Designing a minibinder against a Bacteroidota cytosolic protein

The surface covered by the binder is a patch of short helices and loops on a cytosolic protein from Bacteroidota, possibly a single domain of it. Arginines, histidines and other polar residues share this patch with a few hydrophobic side chains. The binder is a helical miniprotein of 94 residues. All structures and outcomes here are computed rather than measured.

Target sequence: MGLFSSIFGNKTKKEDKKEVQSNVNWIRLNSLKQLEAIKKLSKTETIAIFKHSTRCSISSVAIQRFERSFDEDLKELKVYYLDLLNYREISNEVGYQFQVLHQSPQLLVIKNGEAVAHASHYDITQVNLKSFLK

Starting binder: SEEDEGLSPEERERRRKERRKNLQYMIEDIFDLLQFLAKMVKKKYKGGKRSEAMKELRSLRREADRIKSNPKAPEEEHDKVLDKVNKFFLRLLQ

A model of the two together, with the target as the first chain:
Amino acid sequence: MGLFSSIFGNKTKKEDKKEVQSNVNWIRLNSLKQLEAIKKLSKTETIAIFKHSTRCSISSVAIQRFERSFDEDLKELKVYYLDLLNYREISNEVGYQFQVLHQSPQLLVIKNGEAVAHASHYDITQVNLKSFLK
Amino acid sequence: SEEDEGLSPEERERRRKERRKNLQYMIEDIFDLLQFLAKMVKKKYKGGKRSEAMKELRSLRREADRIKSNPKAPEEEHDKVLDKVNKFFLRLLQ
């Protein structure tokens, strides 16, 4: 109880700022160099990429439902957040390297340098992420 | 504006070109969203409600087509179409 309250207290007292606060281990995807790192990391663990548009209500509902579906079993899953308004060239490269046609919002699940699952719009919450964890 | 303060004329022009490109990507995503919304309408509504909702979607598609056909369309036109798509989606969720 005290350990989490101590660490979490420092972070949560900054809640009035515009930050993603969730059970999801969000990592910003904002450079092409990170795609190579993702492919390497995916050789030893499951990685997810979430394409999101901050101006799209469908994306807003999808990400909220996605976050609410996370529990303790998923707390270590790295989910790369891709802002489609600012980083479309990275999104295009994700589609090319992983051979998944772009849609918005979209979730990709990466293992061993390949997309092993993808889903868009409301189908995102139907992906069984736990089935990809070892 | 404040975000352009201190930028050279060349950097301002590059940012303008990037903004236009990103607006074209946004209109492409709107077509994807409209297609998804049509599927939701067909699952949720029948009869007159479906017909009225599909009529509204066709009108939004025509607006998006017009914007896509005009690469000089102002940003405000893109914003208006996206706002209408967002509001349509939120009504459909009710």

The binder's first helix runs past the target's Arg88, Gln103 and His121, its third helix lies against Arg55 and Ser57, and both reach Ile58 and Tyr122. Each mutant is made from the running best, initially the starting binder, and compared with it. Edits always refer to binder residues.

What happens with p.Leu37Asn, in the first helix? Prediction: binding weakens greatly. Leu37 rests against the target's Ile58, and with asparagine there the binder can no longer be placed reliably. A polar amide is probably a poor substitute in this hydrophobic spot, though there are no trustworthy new contacts to confirm it. Leucine stays.

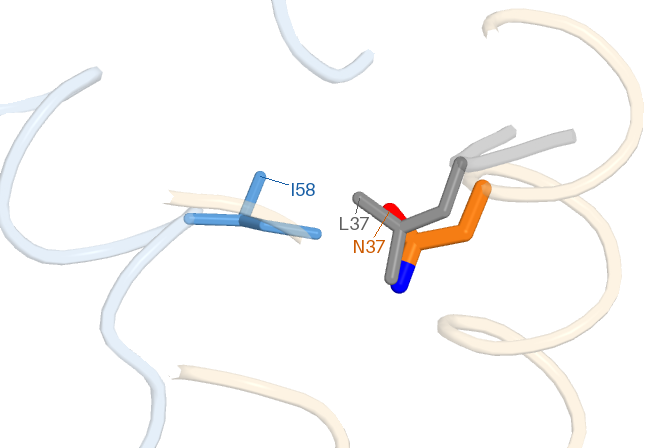
The p.Leu37Asn edit beside the target's Ile58, with the old side chain gray, the new one orange and target residues blue. Throughout, dashed lines are the polar contacts of just the one model drawn; the discussion ignores those that don't recur across predictions.

How does p.Glu28Ala, on the same helix, fare? Prediction: affinity is essentially unchanged. Glu28 forms a salt bridge with the target's Arg88, whereas alanine makes no lasting contact. The bridge appears dispensable, perhaps because the binder's Asp29 pairs with the same arginine. The edit is not kept.

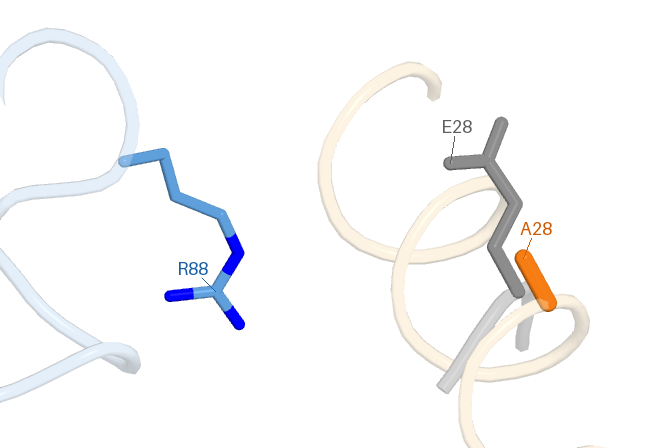
The p.Glu28Ala edit with the target's Arg88.

What does p.Phe36Tyr do by adding a hydroxyl to a first-helix ring? Prediction: it strengthens binding. Phe36 lies against the target's Ile58, His121 and Tyr122. Tyrosine keeps His121 and Tyr122 and extends to Asp123, hydrogen bonding to both its side chain and its backbone. These bonds seem to outweigh several losses: the packing of binder positions 36 and 37 on Ile58, and hydrogen bonds from binder Tyr25 to target Asn92 and from binder Asn86 to the side chain of target Ser57. This mutant becomes the running best.

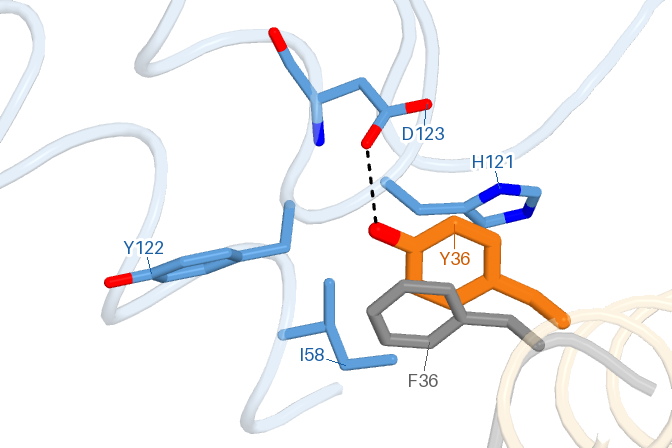
The p.Phe36Tyr edit with the target's Ile58, His121, Tyr122 and Asp123.

What follows from p.Asp29Leu, in the middle of the first helix? Prediction: the effect is strongly negative. Asp29 makes a salt bridge with the target's Arg88, and the leucine mutant yields no dependable model of the complex. Leucine cannot pair with a charge, and it probably sits badly in these polar surroundings. Unlike its neighbour Glu28, this acid appears to matter, and it stays.

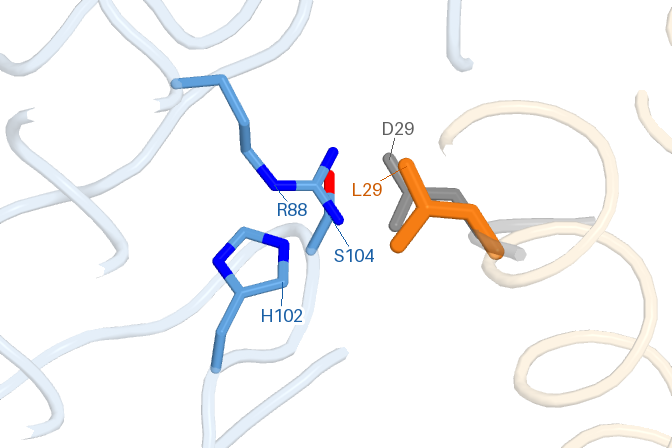
The p.Asp29Leu edit, with the mutant laid onto the earlier design's pose, near the target's Arg88, His102 and Ser104.

How does the complex respond to p.Met26Glu, a turn earlier? Prediction: affinity increases. Met26 only grazes the target's Arg55, while glutamate lies along it and forms a salt bridge, a likely source of the gain. Elsewhere, binder Asp29 settles against target Ser104 and binder Tyr36 against Ile58, while binder Glu28 lets go of Arg88 and binder Leu33 of Cys56. The running best now carries p.Met26Glu+p.Phe36Tyr.

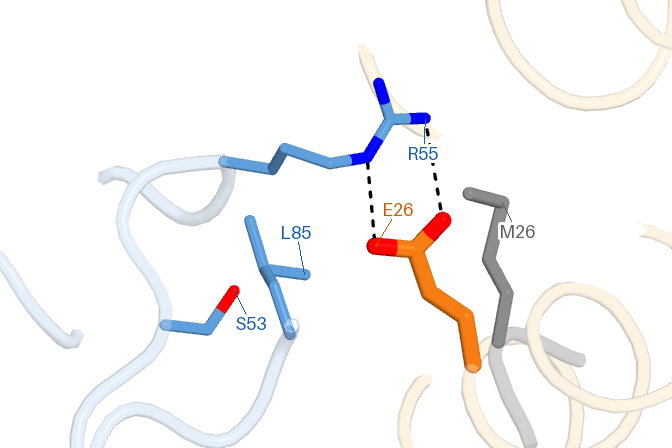
The p.Met26Glu edit with the target's Ser53, Arg55 and Leu85.

What about p.Ser69Ala, in the second helix? Prediction: the effect is neutral. Neither serine nor alanine keeps up any contact with the target, so there is little at the interface for this small swap to alter. Serine is retained.

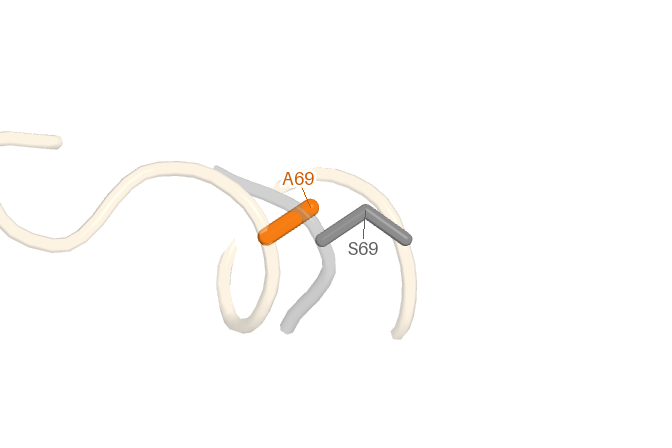
The p.Ser69Ala edit, with no target residue close enough to be drawn.

What comes of p.Tyr36Phe, now that Glu26 is present? Prediction: binding weakens. Phenylalanine still meets the target's Ile58, His121 and Tyr122, but all contact with Asp123 disappears. The return of the bond from binder Tyr25 to Asn92, and of binder Leu33 packing on Cys56, does not compensate. Because the rings differ only by a hydroxyl, this reversal supports the value of the hydrogen bonds to Asp123. Tyrosine stays.

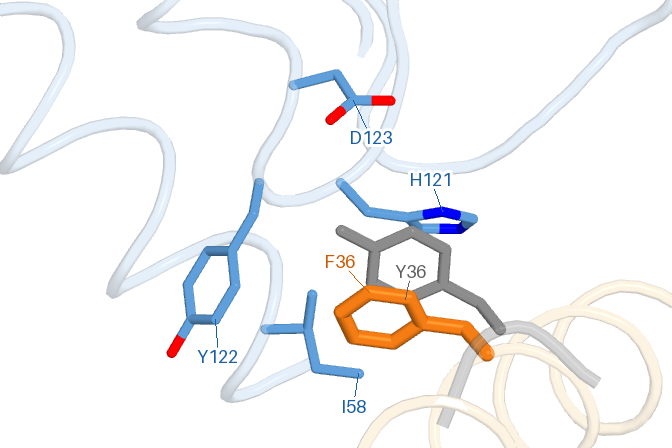
The p.Tyr36Phe edit with the target's Ile58, His121, Tyr122 and Asp123.

Where does p.Glu26Asp, the same charge on a shorter side chain, lead? Prediction: affinity decreases sharply. Aspartate forms salt bridges with the target's Arg55 and Arg88, but no longer lies along Arg55. Other first-helix contacts also go: Lys21 with target Glu89, Asp29 with Ser104, and Tyr36 with the backbone of Asp123. The shorter acid may pull the helix out of position to reach its partners, so charge alone seems insufficient here. Glutamate is retained.

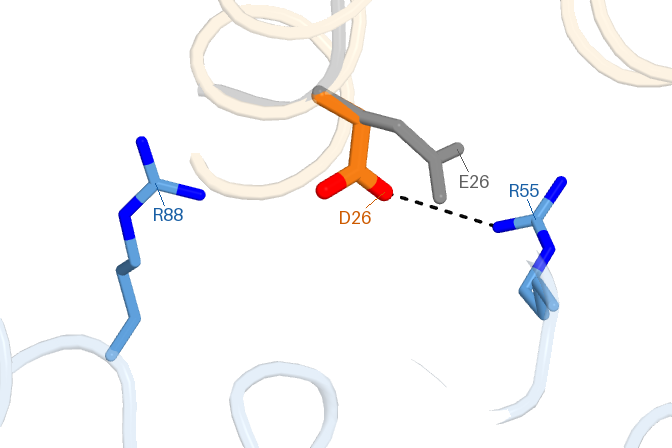
The p.Glu26Asp edit, with the old binder laid onto the new pose, beside the target's Arg55 and Arg88.

How does p.Glu28Leu turn out? Prediction: binding stays about the same. In the running best, Glu28 has no persistent contact with the target, and leucine finds none either. A hydrophobic side chain seems to gain nothing without a surface to rest on, and the edit is dropped.

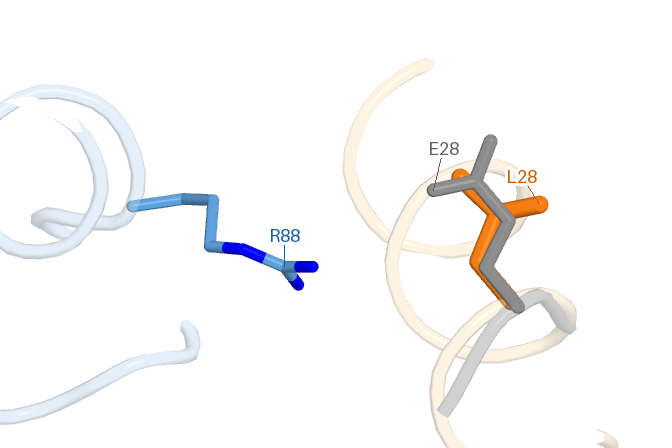
The p.Glu28Leu edit with the target's Arg88.

What is the effect of p.Tyr25Glu, in the first helix? Prediction: it weakens binding substantially. Tyr25 lies against the target's Arg88, and glutamate keeps that contact while adding a salt bridge. However, binder Lys21 loses its bridge to Glu89, binder Glu26 its packing on Arg55, and binder Phe89 its contact with Tyr122. A broad ring against the arginine may steady the interface in a way that another acid cannot. Tyrosine stays.

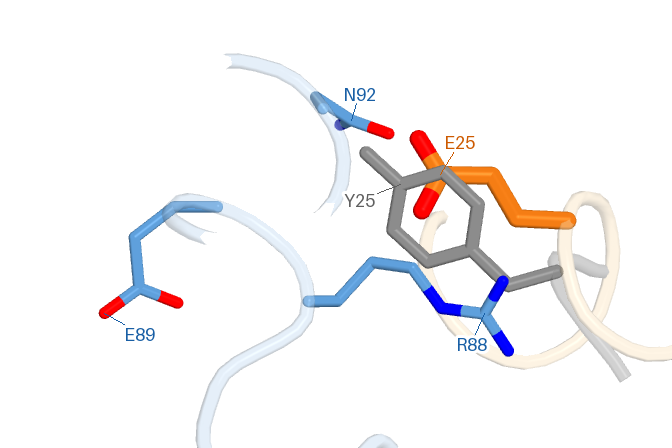
The p.Tyr25Glu edit with the target's Arg88, Glu89 and Asn92.

What does p.Leu82Phe bring to the third helix? Prediction: the effect is negative. Both side chains rest on the target's Arg55, but with phenylalanine the binder's Asn86 loses touch with target Cys56. The larger, stiffer ring may fit less well and disturb the next turn of the helix. The edit is not adopted.

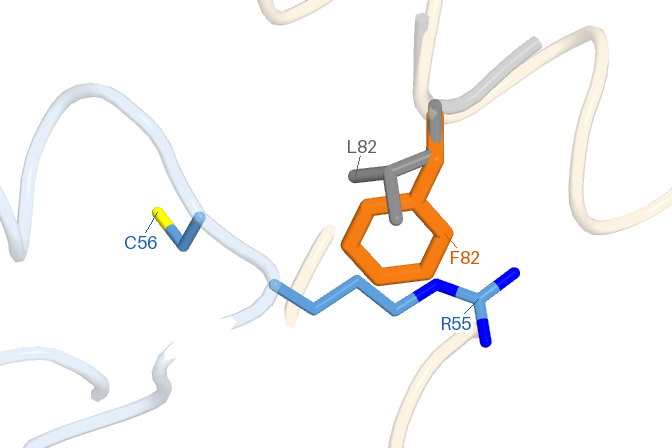
The p.Leu82Phe edit with the target's Arg55 and Cys56.

And p.Leu82Tyr, at the same position? Prediction: affinity decreases. Tyrosine touches the target's Cys56 as well as Arg55, and binder Leu33 also reaches Cys56. Meanwhile binder Asp29 parts from Ser104 and binder Tyr36 from Ile58. Accommodating a ring here again seems to cost contacts elsewhere, so the running best is unchanged.

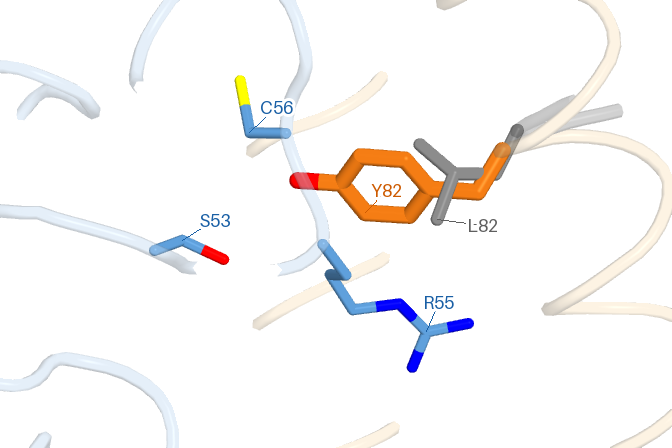
The p.Leu82Tyr edit with the target's Ser53, Arg55 and Cys56.

What happens when p.Leu82Ala shortens that side chain? Prediction: binding becomes much weaker. Alanine gives up the contact with the target's Arg55, and the binder's Asn86 loses Cys56. Together, the variants suggest that this position needs enough bulk to cover the arginine's hydrocarbon stem, and that leucine's shape serves better than a ring. Leucine stays.

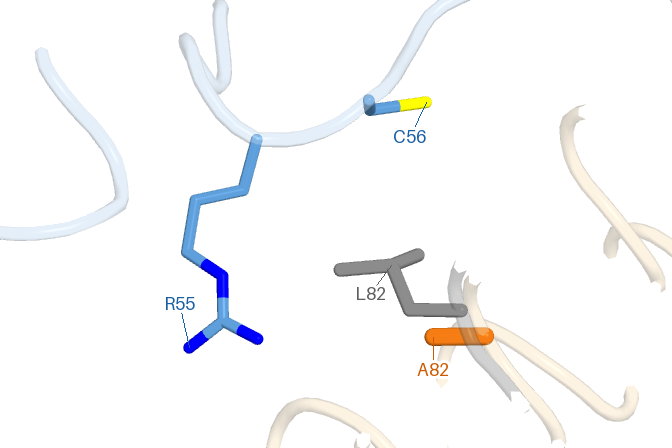
The p.Leu82Ala edit with the target's Arg55 and Cys56.

How does p.Glu28Asn compare with the running best? Prediction: there is no appreciable change in affinity. Asparagine, like glutamate, stays clear of the target, and a regained hydrogen bond from binder Tyr25 to target Asn92 brings no evident benefit. Position 28 thus tolerates small, hydrophobic and polar replacements. Glutamate remains.

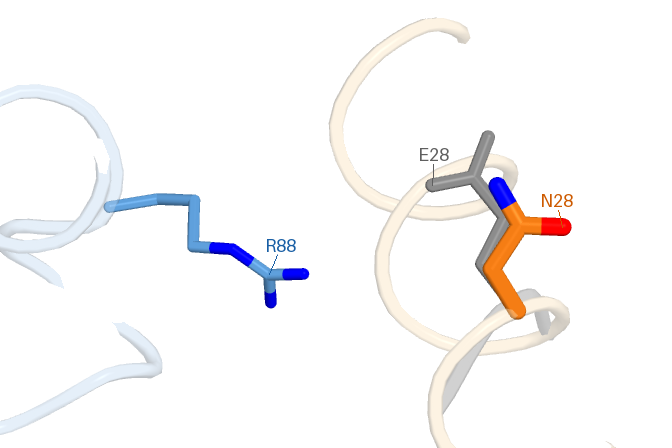
The p.Glu28Asn edit with the target's Arg88.

What results from p.Asn22Lys, earlier in the first helix? Prediction: the effect is positive. Asn22 merely brushes the target's Leu85. Lysine lays its long side chain against that leucine and hydrogen bonds to the target's Asn86, so it plausibly profits from both its nonpolar stem and its polar tip. The gain comes even though binder Arg19 approaches the like-charged Arg55 and binder Glu26 loses its packing there, keeping the salt bridge. Lys22 joins the running best.

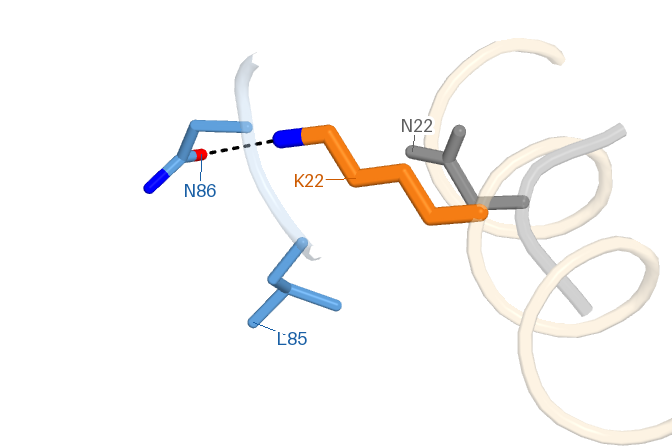
The p.Asn22Lys edit with the target's Leu85 and Asn86.

What does removing a hydroxyl with p.Tyr25Phe do? Prediction: binding is about as strong as before. Phenylalanine rests on the target's Arg88 just as tyrosine does, and binder Leu33 picks up a contact with His121. Set beside the glutamate mutant, this suggests that position 25 relies on its ring, with the hydroxyl optional. The edit is not carried forward.

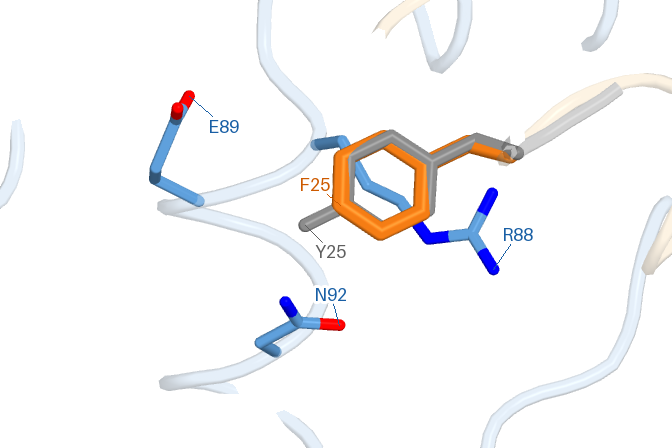
The p.Tyr25Phe edit with the target's Arg88, Glu89 and Asn92.

How does the charge reversal p.Lys22Glu play out? Prediction: it weakens binding. Glutamate scarcely reaches the target's Leu85 and loses the hydrogen bond to the target's Asn86. Binder Tyr25 regains its bond to Asn92 and binder Glu26 its packing on Arg55, without making up the difference. Lysine's reach and ability to donate a hydrogen bond probably explain the preference, though charge may contribute too. Lysine stays.

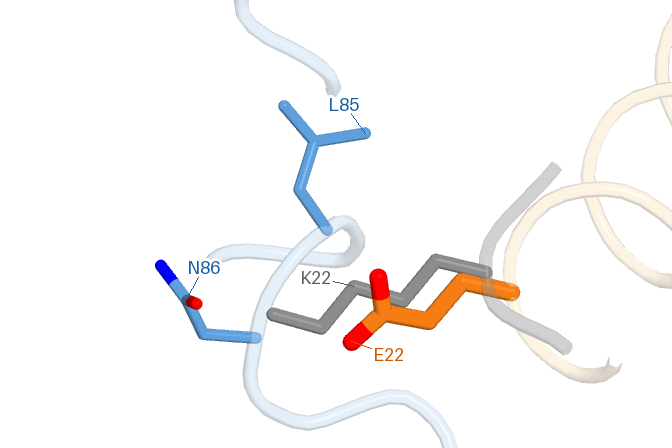
The p.Lys22Glu edit with the target's Leu85 and Asn86.

What about p.Lys21Arg, next door? Prediction: the effect is negligible. Lys21 forms a salt bridge with the target's Glu89, which arginine only skims, while binder Leu33 gains contact with His121. Either the bridge contributes little or the changes offset each other. Lysine is retained.

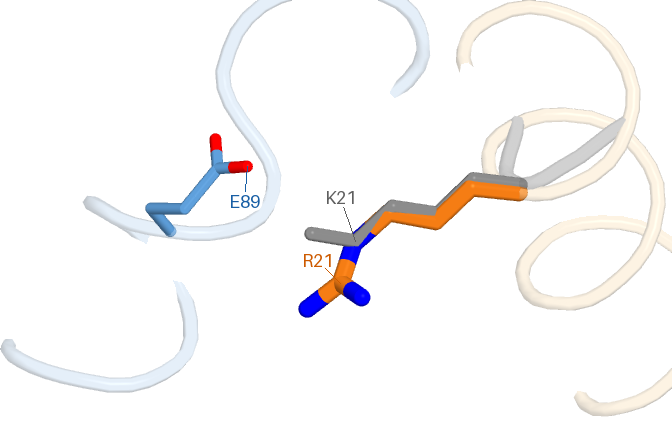
The p.Lys21Arg edit with the target's Glu89.

The best design overall carries p.Asn22Lys+p.Met26Glu+p.Phe36Tyr, all in the first helix. It is predicted to bind far more strongly than the starting binder, and its interface is modelled with confidence.

Final binder: SEEDEGLSPEERERRRKERRKKLQYEIEDIFDLLQYLAKMVKKKYKGGKRSEAMKELRSLRREADRIKSNPKAPEEEHDKVLDKVNKFFLRLLQ

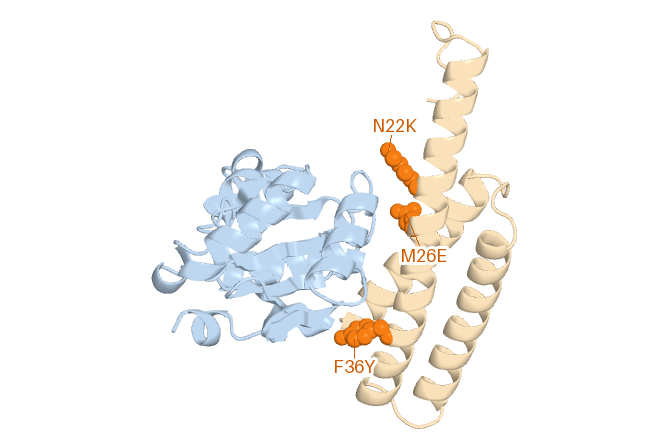
The whole final complex, with the target pale blue, the binder pale orange and the side chains that differ from the start as orange spheres.

The predictions favor a binder that offers the target's arginines both charge and packing. Arg55 is best served by glutamate at binder position 26 and leucine at 82, and Arg88 by aspartate at 29 and an aromatic ring at 25. They also favor side chains that pack and hydrogen bond at once: tyrosine at 36, reaching across His121 and Tyr122 to Asp123, and lysine at 22, lying on Leu85 and bonding to the target's Asn86. Leucine is preferred to asparagine at 37. The binder's Asp32, Leu33, Met40, Asp79, Asn86, Phe89, Leu90 and Leu93 also contact the target in the model, but their individual contributions are untested.

The predictions argue against a shorter acid at binder position 26, glutamate at 22 or 25, leucine at 29, loss of the hydroxyl at 36, and either a ring or alanine at 82. Positions 21, 28 and 69 are indifferent to the replacements tried. A new salt bridge is no guarantee of higher predicted affinity: this surface appears to reward one only when the side chain also fits without unsettling the contacts around it.